# Minibinder changes against a Caballeronia cytochrome c-type biogenesis protein H domain

The target was the cytochrome c-type biogenesis protein H Ig-like domain-containing protein from Caballeronia.

Target sequence: MPDLAPYIAQQAQKNIDKTRSIFATGSAASLEVRVRLSPALTQRVRPTDTVFVYALADDGSRMPLAVQRLSANQFPATVYLDDSMSMTPSRRLSDFAHVSIDARVSATGQARPAPGDLTGSSGPVSTKDAGVIEVTIGEFVR

Starting binder sequence: DEFRGSIKYPGGNEASFYFDKKTGLYEFLILFKGRRYLFIRDAKDDAAAAKKAEIIFIYVEWELN

Computed backbone of the complex, before any changes:
Amino acid sequence: MPDLAPYIAQQAQKNIDKTRSIFATGSAASLEVRVRLSPALTQRVRPTDTVFVYALADDGSRMPLAVQRLSANQFPATVYLDDSMSMTPSRRLSDFAHVSIDARVSATGQARPAPGDLTGSSGPVSTKDAGVIEVTIGEFVR
Amino acid sequence: DEFRGSIKYPGGNEASFYFDKKTGLYEFLILFKGRRYLFIRDAKDDAAAAKKAEIIFIYVEWELN
Repeated sequence: MPDLAPYIAQQAQKNIDKTRSIFATGSAASLEVRVRLSPALTQRVRPTDTVFVYALADDGSRMPLAVQRLSANQFPATVYLDDSMSMTPSRRLSDFAHVSIDARVSATGQARPAPGDLTGSSGPVSTKDAGVIEVTIGEFVR
Repeated sequence: DEFRGSIKYPGGNEASFYFDKKTGLYEFLILFKGRRYLFIRDAKDDAAAAKKAEIIFIYVEWELN
């Protein structure tokens, strides 16, 4: 029997797409993030390990406002997060005055944090005037 | 709908995207842990659609893992 979850996701996306813009307007905000791995953790990370860099709202939600994936061989990396990377249309990066930027190395490639993953956070930053946001991956996810 | 590309992931997972000429929208077929999920999104071109396919895959994995 087909799972109904895909239909629910499809319907939610169709409602979003009704408001789609064909105008050539760019995103309202672009956050420049520099991500590095703590030297103490170099031996724990393979070049092919997946890295996620994502913005979180300060409202308790764990669903990222924007997310980008890269490989550990790109450290140190500069990435940009903007509204084109929104997970949902009602929770865009530009809709929040402050966010936190998290980065995480996943040995399994899974998007959700798991115990044993390596993580770091910028703490709260402005979406309008943050400048270059520095994130050092230096902790373990418990 | 016309196939425009795919991204293969470990474990047999995949994100494929197709362009629907009648609607002007892209269709994204996400194969995750043996199940298929369909999303419809706007994108300005195939390069943007490829990036969106990866973002949608992350979303599926986040929600369903």

All structures and effects on binding were computed predictions, not measurements.

## Step 1: E61R

E61R, in the binder's helix, was predicted to be deleterious, so the starting design remained the parent (the best design so far). Glutamate had rested against the target's loop residues Q110 and A111, whereas the arginine variant could not be placed reliably. A long, positive side chain may suit this loop poorly, given the target's neighbouring R112.

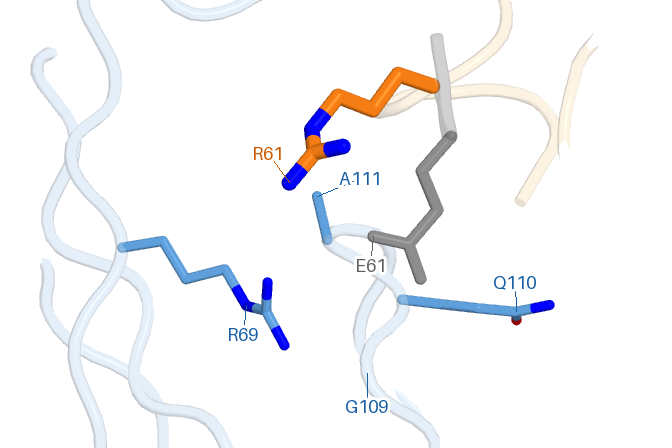
Binder change E61R near target R69, G109, Q110 and A111, with the old side chain gray, the new one orange and target residues blue. Here and below, any dashes link polar atoms that lie close in one sampled model; the text follows the consensus of the predictions, so the two can differ.

## Step 2: R36L and E61K

Combining R36L in strand 4 with E61K was inferior by the score, and both were dropped. Binder R36 had made no consistent contact, and the variant's position on the target was uncertain. A positive charge at 61 was again a plausible cause, though not an isolated one.

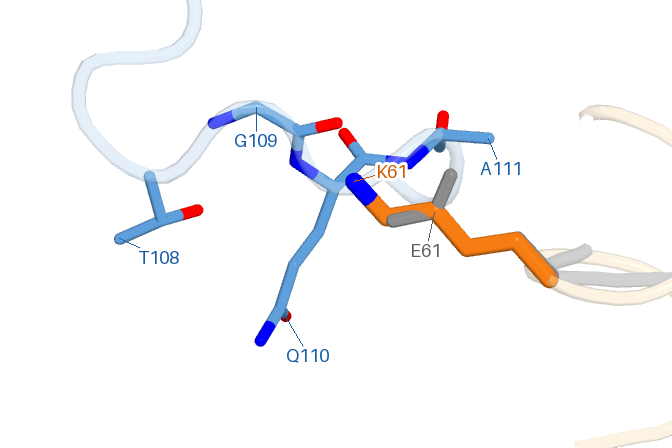
E61K, overlaid on the parent's pose, beside target T108, G109, Q110 and A111.

## Step 3: E54K

The helix change E54K was predicted to be neutral and was not kept. Lysine lost the glutamate's salt bridge to target R69, but the binder repositioned so that its E61 paired with R69 and its I58 lay against it. These replacements may have offset the charge reversal.

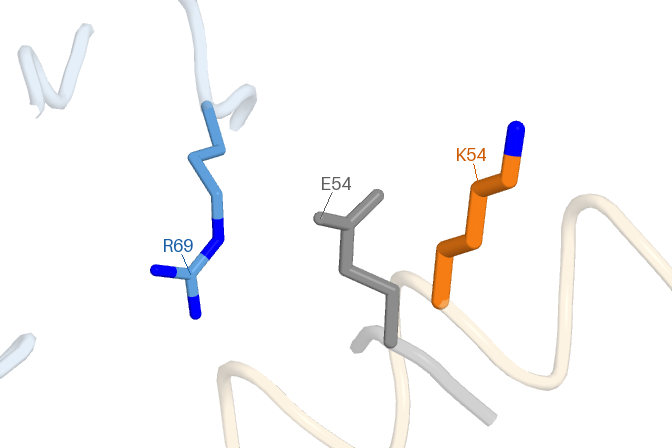
E54K shown with target R69.

## Step 4: L38F

L38F, in strand 4, scored level with the parent, which was retained. Leucine had no stable partner on the target, and phenylalanine only grazed target L4 as the binder moved. The larger ring apparently found little surface to bury.

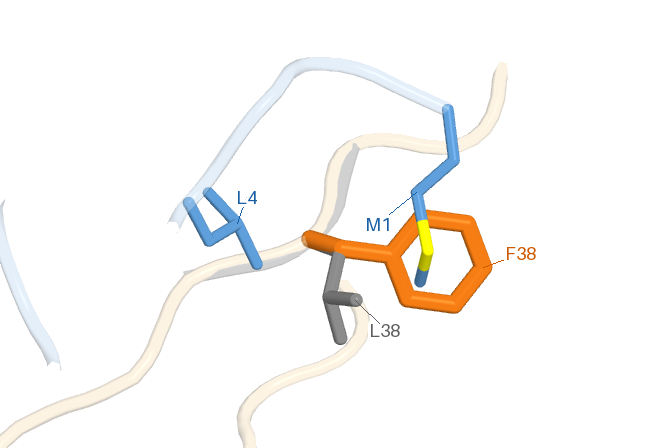
L38F near target M1 and L4, with the old binder overlaid on the new pose.

## Step 5: R36F, E61H and W62D

Together, R36F, E61H and W62D were predicted to be deleterious and were discarded. No dependable binding arrangement emerged. Binder W62, near the helix end, had nestled among target Y54, P64, A111, R112 and P113. Aspartate could hardly replace that broad nonpolar surface, although the other two changes may also have contributed.

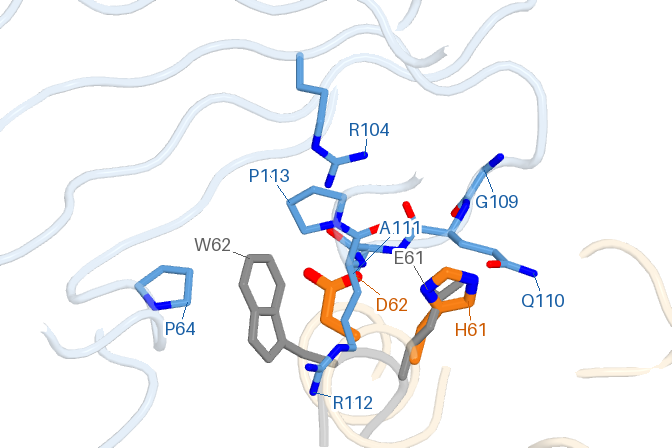
W62D and E61H, overlaid on the parent's pose, with target P64, R104 and G109 to P113.

## Step 6: L38P and E61Q

The design with L38P and E61Q was superior by the score and became the parent. Proline, like leucine, made no lasting contact at this stage. Glutamine kept the contacts with target Q110 and A111 and added hydrogen bonds to the backbone of G109 and A111. Its amide can donate hydrogen bonds, unlike a carboxylate, which may explain the gain, but the two changes were not separated.

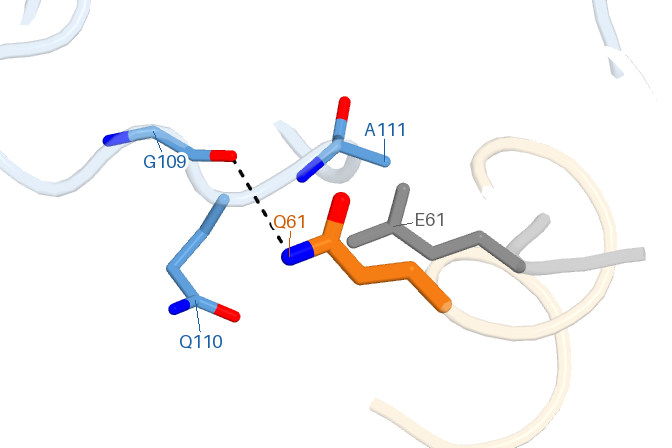
E61Q beside target G109, Q110 and A111.

## Step 7: Y26K and Y37S

Y26K in strand 3 with Y37S in strand 4 was predicted to be strongly deleterious, and the parent stood. The variant had no well-defined placement. Binder Y26 had made no regular contact and Y37 only brushed target Y7, so lost contacts explained little. The rings may instead have supported the binder's fold.

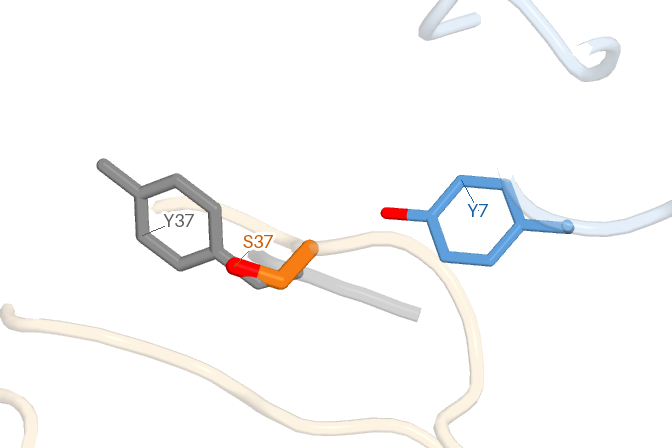
Y37S, overlaid on the parent's pose, near target Y7.

## Step 8: E54D

Shortening the acid with E54D was predicted to be strongly beneficial, giving a new parent. Aspartate preserved the salt bridge to target R69 and also lay against that side chain. The binder resettled, bringing its I55 onto target V67 and its I58 onto R69. The shorter reach probably drew the helix closer to this target strand.

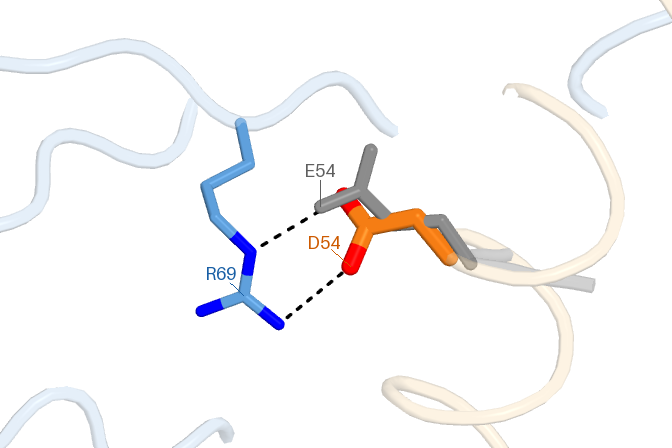
E54D shown with target R69.

## Step 9: D1H, E27L and Y59L

D1H, E27L and Y59L were jointly superior by the score, and all were carried forward. Neither acid had engaged the target consistently. Now binder H1 met target L4 and I8, and L27 in strand 3 met L4. In the helix, L59 kept target M63 and M87 while exchanging T88 for P64 and V67.

In the adjusted pose, binder F3 and Y18 reached target M1, although I55 left V67 and M87. Better coverage of nonpolar surface was a plausible reason, with no single change isolated.

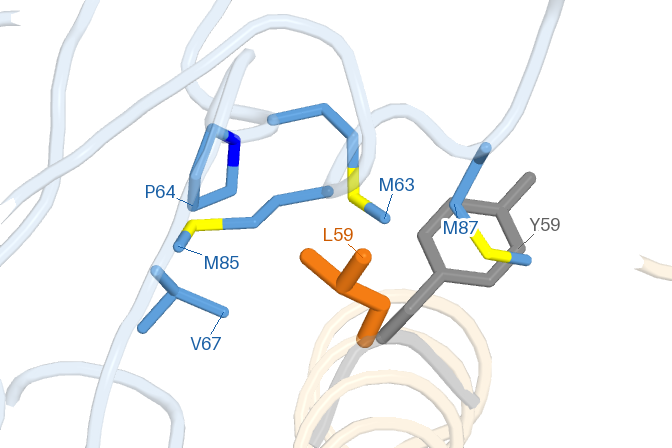
Y59L among target M63, P64, V67, M85 and M87, with the old binder overlaid on the new pose.

## Step 10: G11E, I40T and L59Y

The combination of G11E, I40T and the reversion L59Y was inferior by the score and was set aside. Binder loop position 11 stayed off the interface, and T40 in strand 4 lost isoleucine's contact with target Q11. Tyrosine regained target T88 but gave up P64 and V67. The binder shifted, gaining some helix contacts but losing others to target L4 and Y7. Leucine may have seated it better, though the cause remained unresolved.

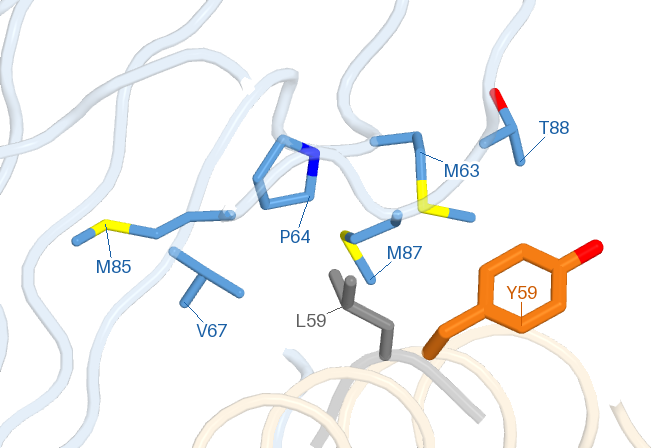
L59Y among target M63, P64, V67, M85, M87 and T88.

## Step 11: L29R, R41D and I58Y

A strongly deleterious effect was predicted for L29R, R41D and I58Y together, and none was kept. Arginine in strand 3 lost leucine's contact with target Y7. Aspartate in strand 4 lost arginine's hydrogen bond to the target's M87 backbone and merely skimmed N15.

Tyrosine kept target F52, V67 and added P64, M87 and A111, but left R69. The binder also moved off target M1 and I8. Any local gain from the larger ring seemed outweighed by losses elsewhere.

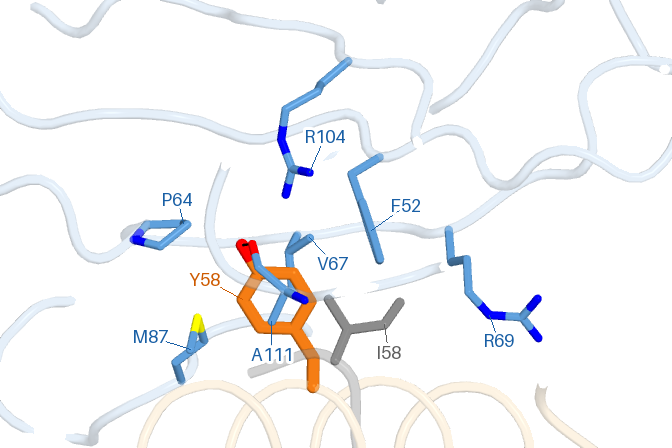
I58Y with target F52, P64, V67, R69, M87, R104 and A111.

## Step 12: I58T and Q61K

Pairing I58T with Q61K was far inferior by the score, leaving the parent in place. Threonine still touched target F52 and V67 but no longer R69. Lysine forfeited glutamine's hydrogen bonds to target Q110 and A111 and only grazed G109. Distant contacts with target M1, L4 and Y7 also went. Both the smaller nonpolar surface and the missing amide could have weakened the helix's predicted hold.

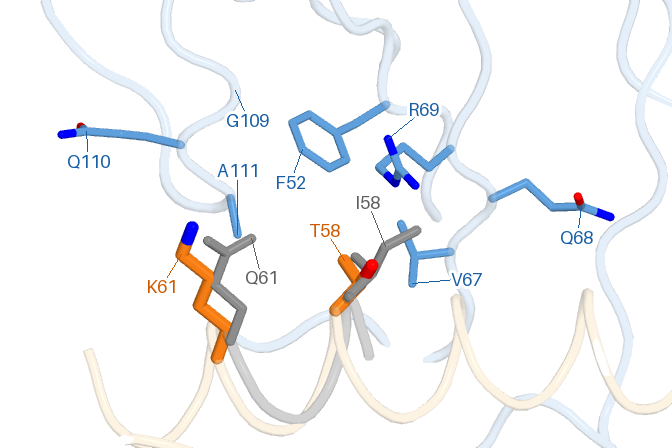
I58T and Q61K with target F52, V67, Q68, R69, G109, Q110 and A111.

## Step 13: I40T and E63K

I40T with E63K was predicted to be beneficial, and this variant became the parent. Isoleucine had simply rested on target Q11, whereas T40 added backbone and side-chain hydrogen bonds. Binder K63 kept the contact with target M63 and the backbone bond to R112, and also reached M87, while binder L59 lost P64. Since T40 had not engaged Q11 in step 10, its contribution apparently depended on the accompanying changes.

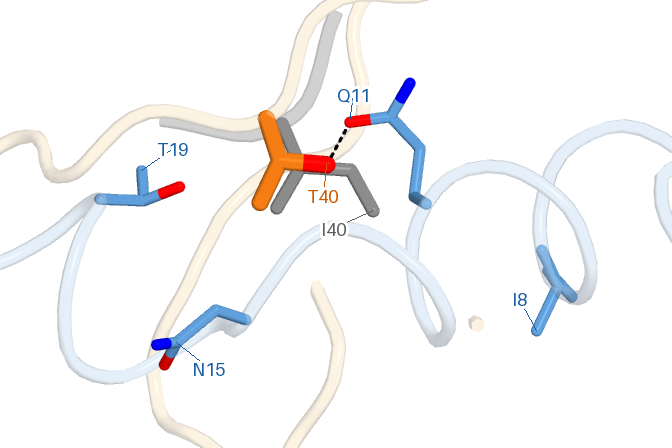
I40T near target I8, Q11, N15 and T19.

## Step 14: K51Y

The helix change K51Y was inferior by the score and was not adopted. Lysine had lacked a steady partner, while tyrosine touched and hydrogen-bonded to target Q68. However, binder T40 lost its close fit and backbone bond to target Q11, and R36 left P2. The new contact may have come at the expense of the binder's strand 4.

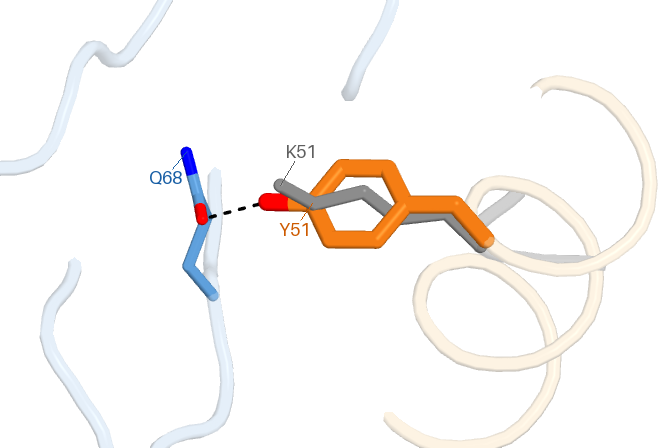
K51Y beside target Q68.

## Step 15: H1Q and F3I

H1Q and F3I together were predicted to be neutral, so the parent stayed. Glutamine kept target I8 but not L4, and isoleucine in strand 1 lost target M1. Binder T40 lost its backbone bond to target Q11, but Y26 formed one, and L27 reached target Y7. The gains and losses seemed to balance.

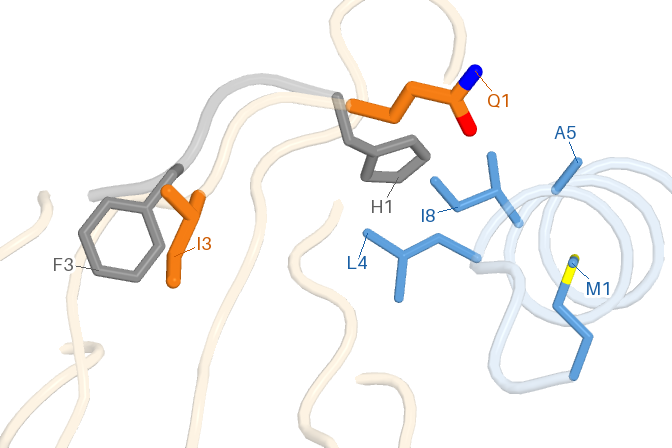
H1Q and F3I near target M1, L4, A5 and I8.

## Step 16: L29V and R41Y

L29V with R41Y was predicted to be strongly deleterious, and both were rejected. The shorter valine no longer reached target Y7. Tyrosine kept arginine's contact with target F23 but not its hydrogen bond to the M87 backbone. Binder F3 and Y18 also left target M1. The same Y7 and M87 interactions had disappeared in step 11, suggesting that at least one mattered.

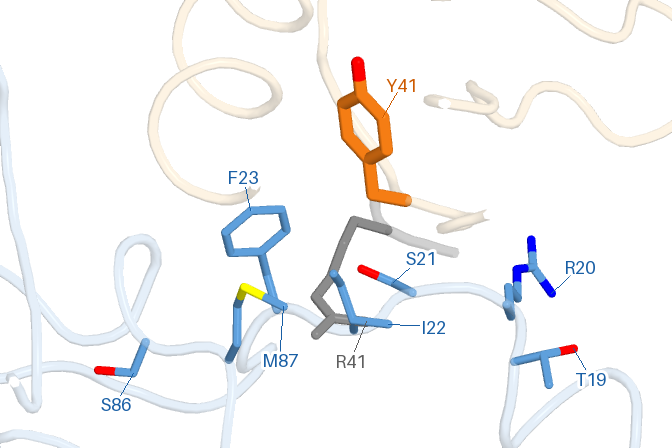
R41Y with target T19 to F23, S86 and M87.

## Final design

The best design came from step 13 and was far superior to the start by the score, with a confidently predicted interface. It carried D1H, E27L, L38P, I40T, E54D, Y59L, E61Q and E63K.

Final binder sequence: HEFRGSIKYPGGNEASFYFDKKTGLYLFLILFKGRRYPFTRDAKDDAAAAKKADIIFILVQWKLN

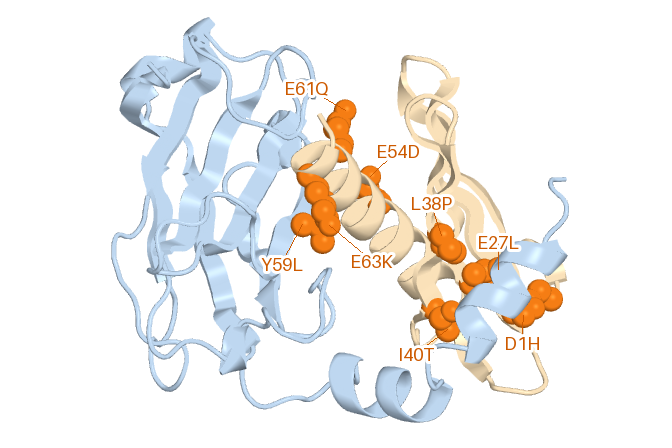
The final complex, with the target pale blue, the binder pale orange and side chains that differ from the start as orange spheres.

## What the predictions favored

On the binder's helix, the predictions favored aspartate at 54 opposite target R69, the only gain traced to a single change. Aliphatic I58 and L59 covered target F52, V67, M63 and M87, and W62 filled the site around target Y54, P64 and P113. A neutral amide at 61 suited the target's Q110 and A111, while binder K63 lay along target M63 and M87.

On the binder's sheet, the favored design held L29 and P38 against target Y7, a small polar T40 at target Q11, and R41 bonded to the target's M87 backbone. Binder H1, F3 and Y18 covered the target's nonpolar N-terminus, though replacing the first two was tolerated.

The predictions argued against positive charge at binder position 61 and tyrosine at 51. They also disfavored replacing W62, I58, the L29 and R41 pair, or the Y26 and Y37 pair, although that evidence came only from combined changes.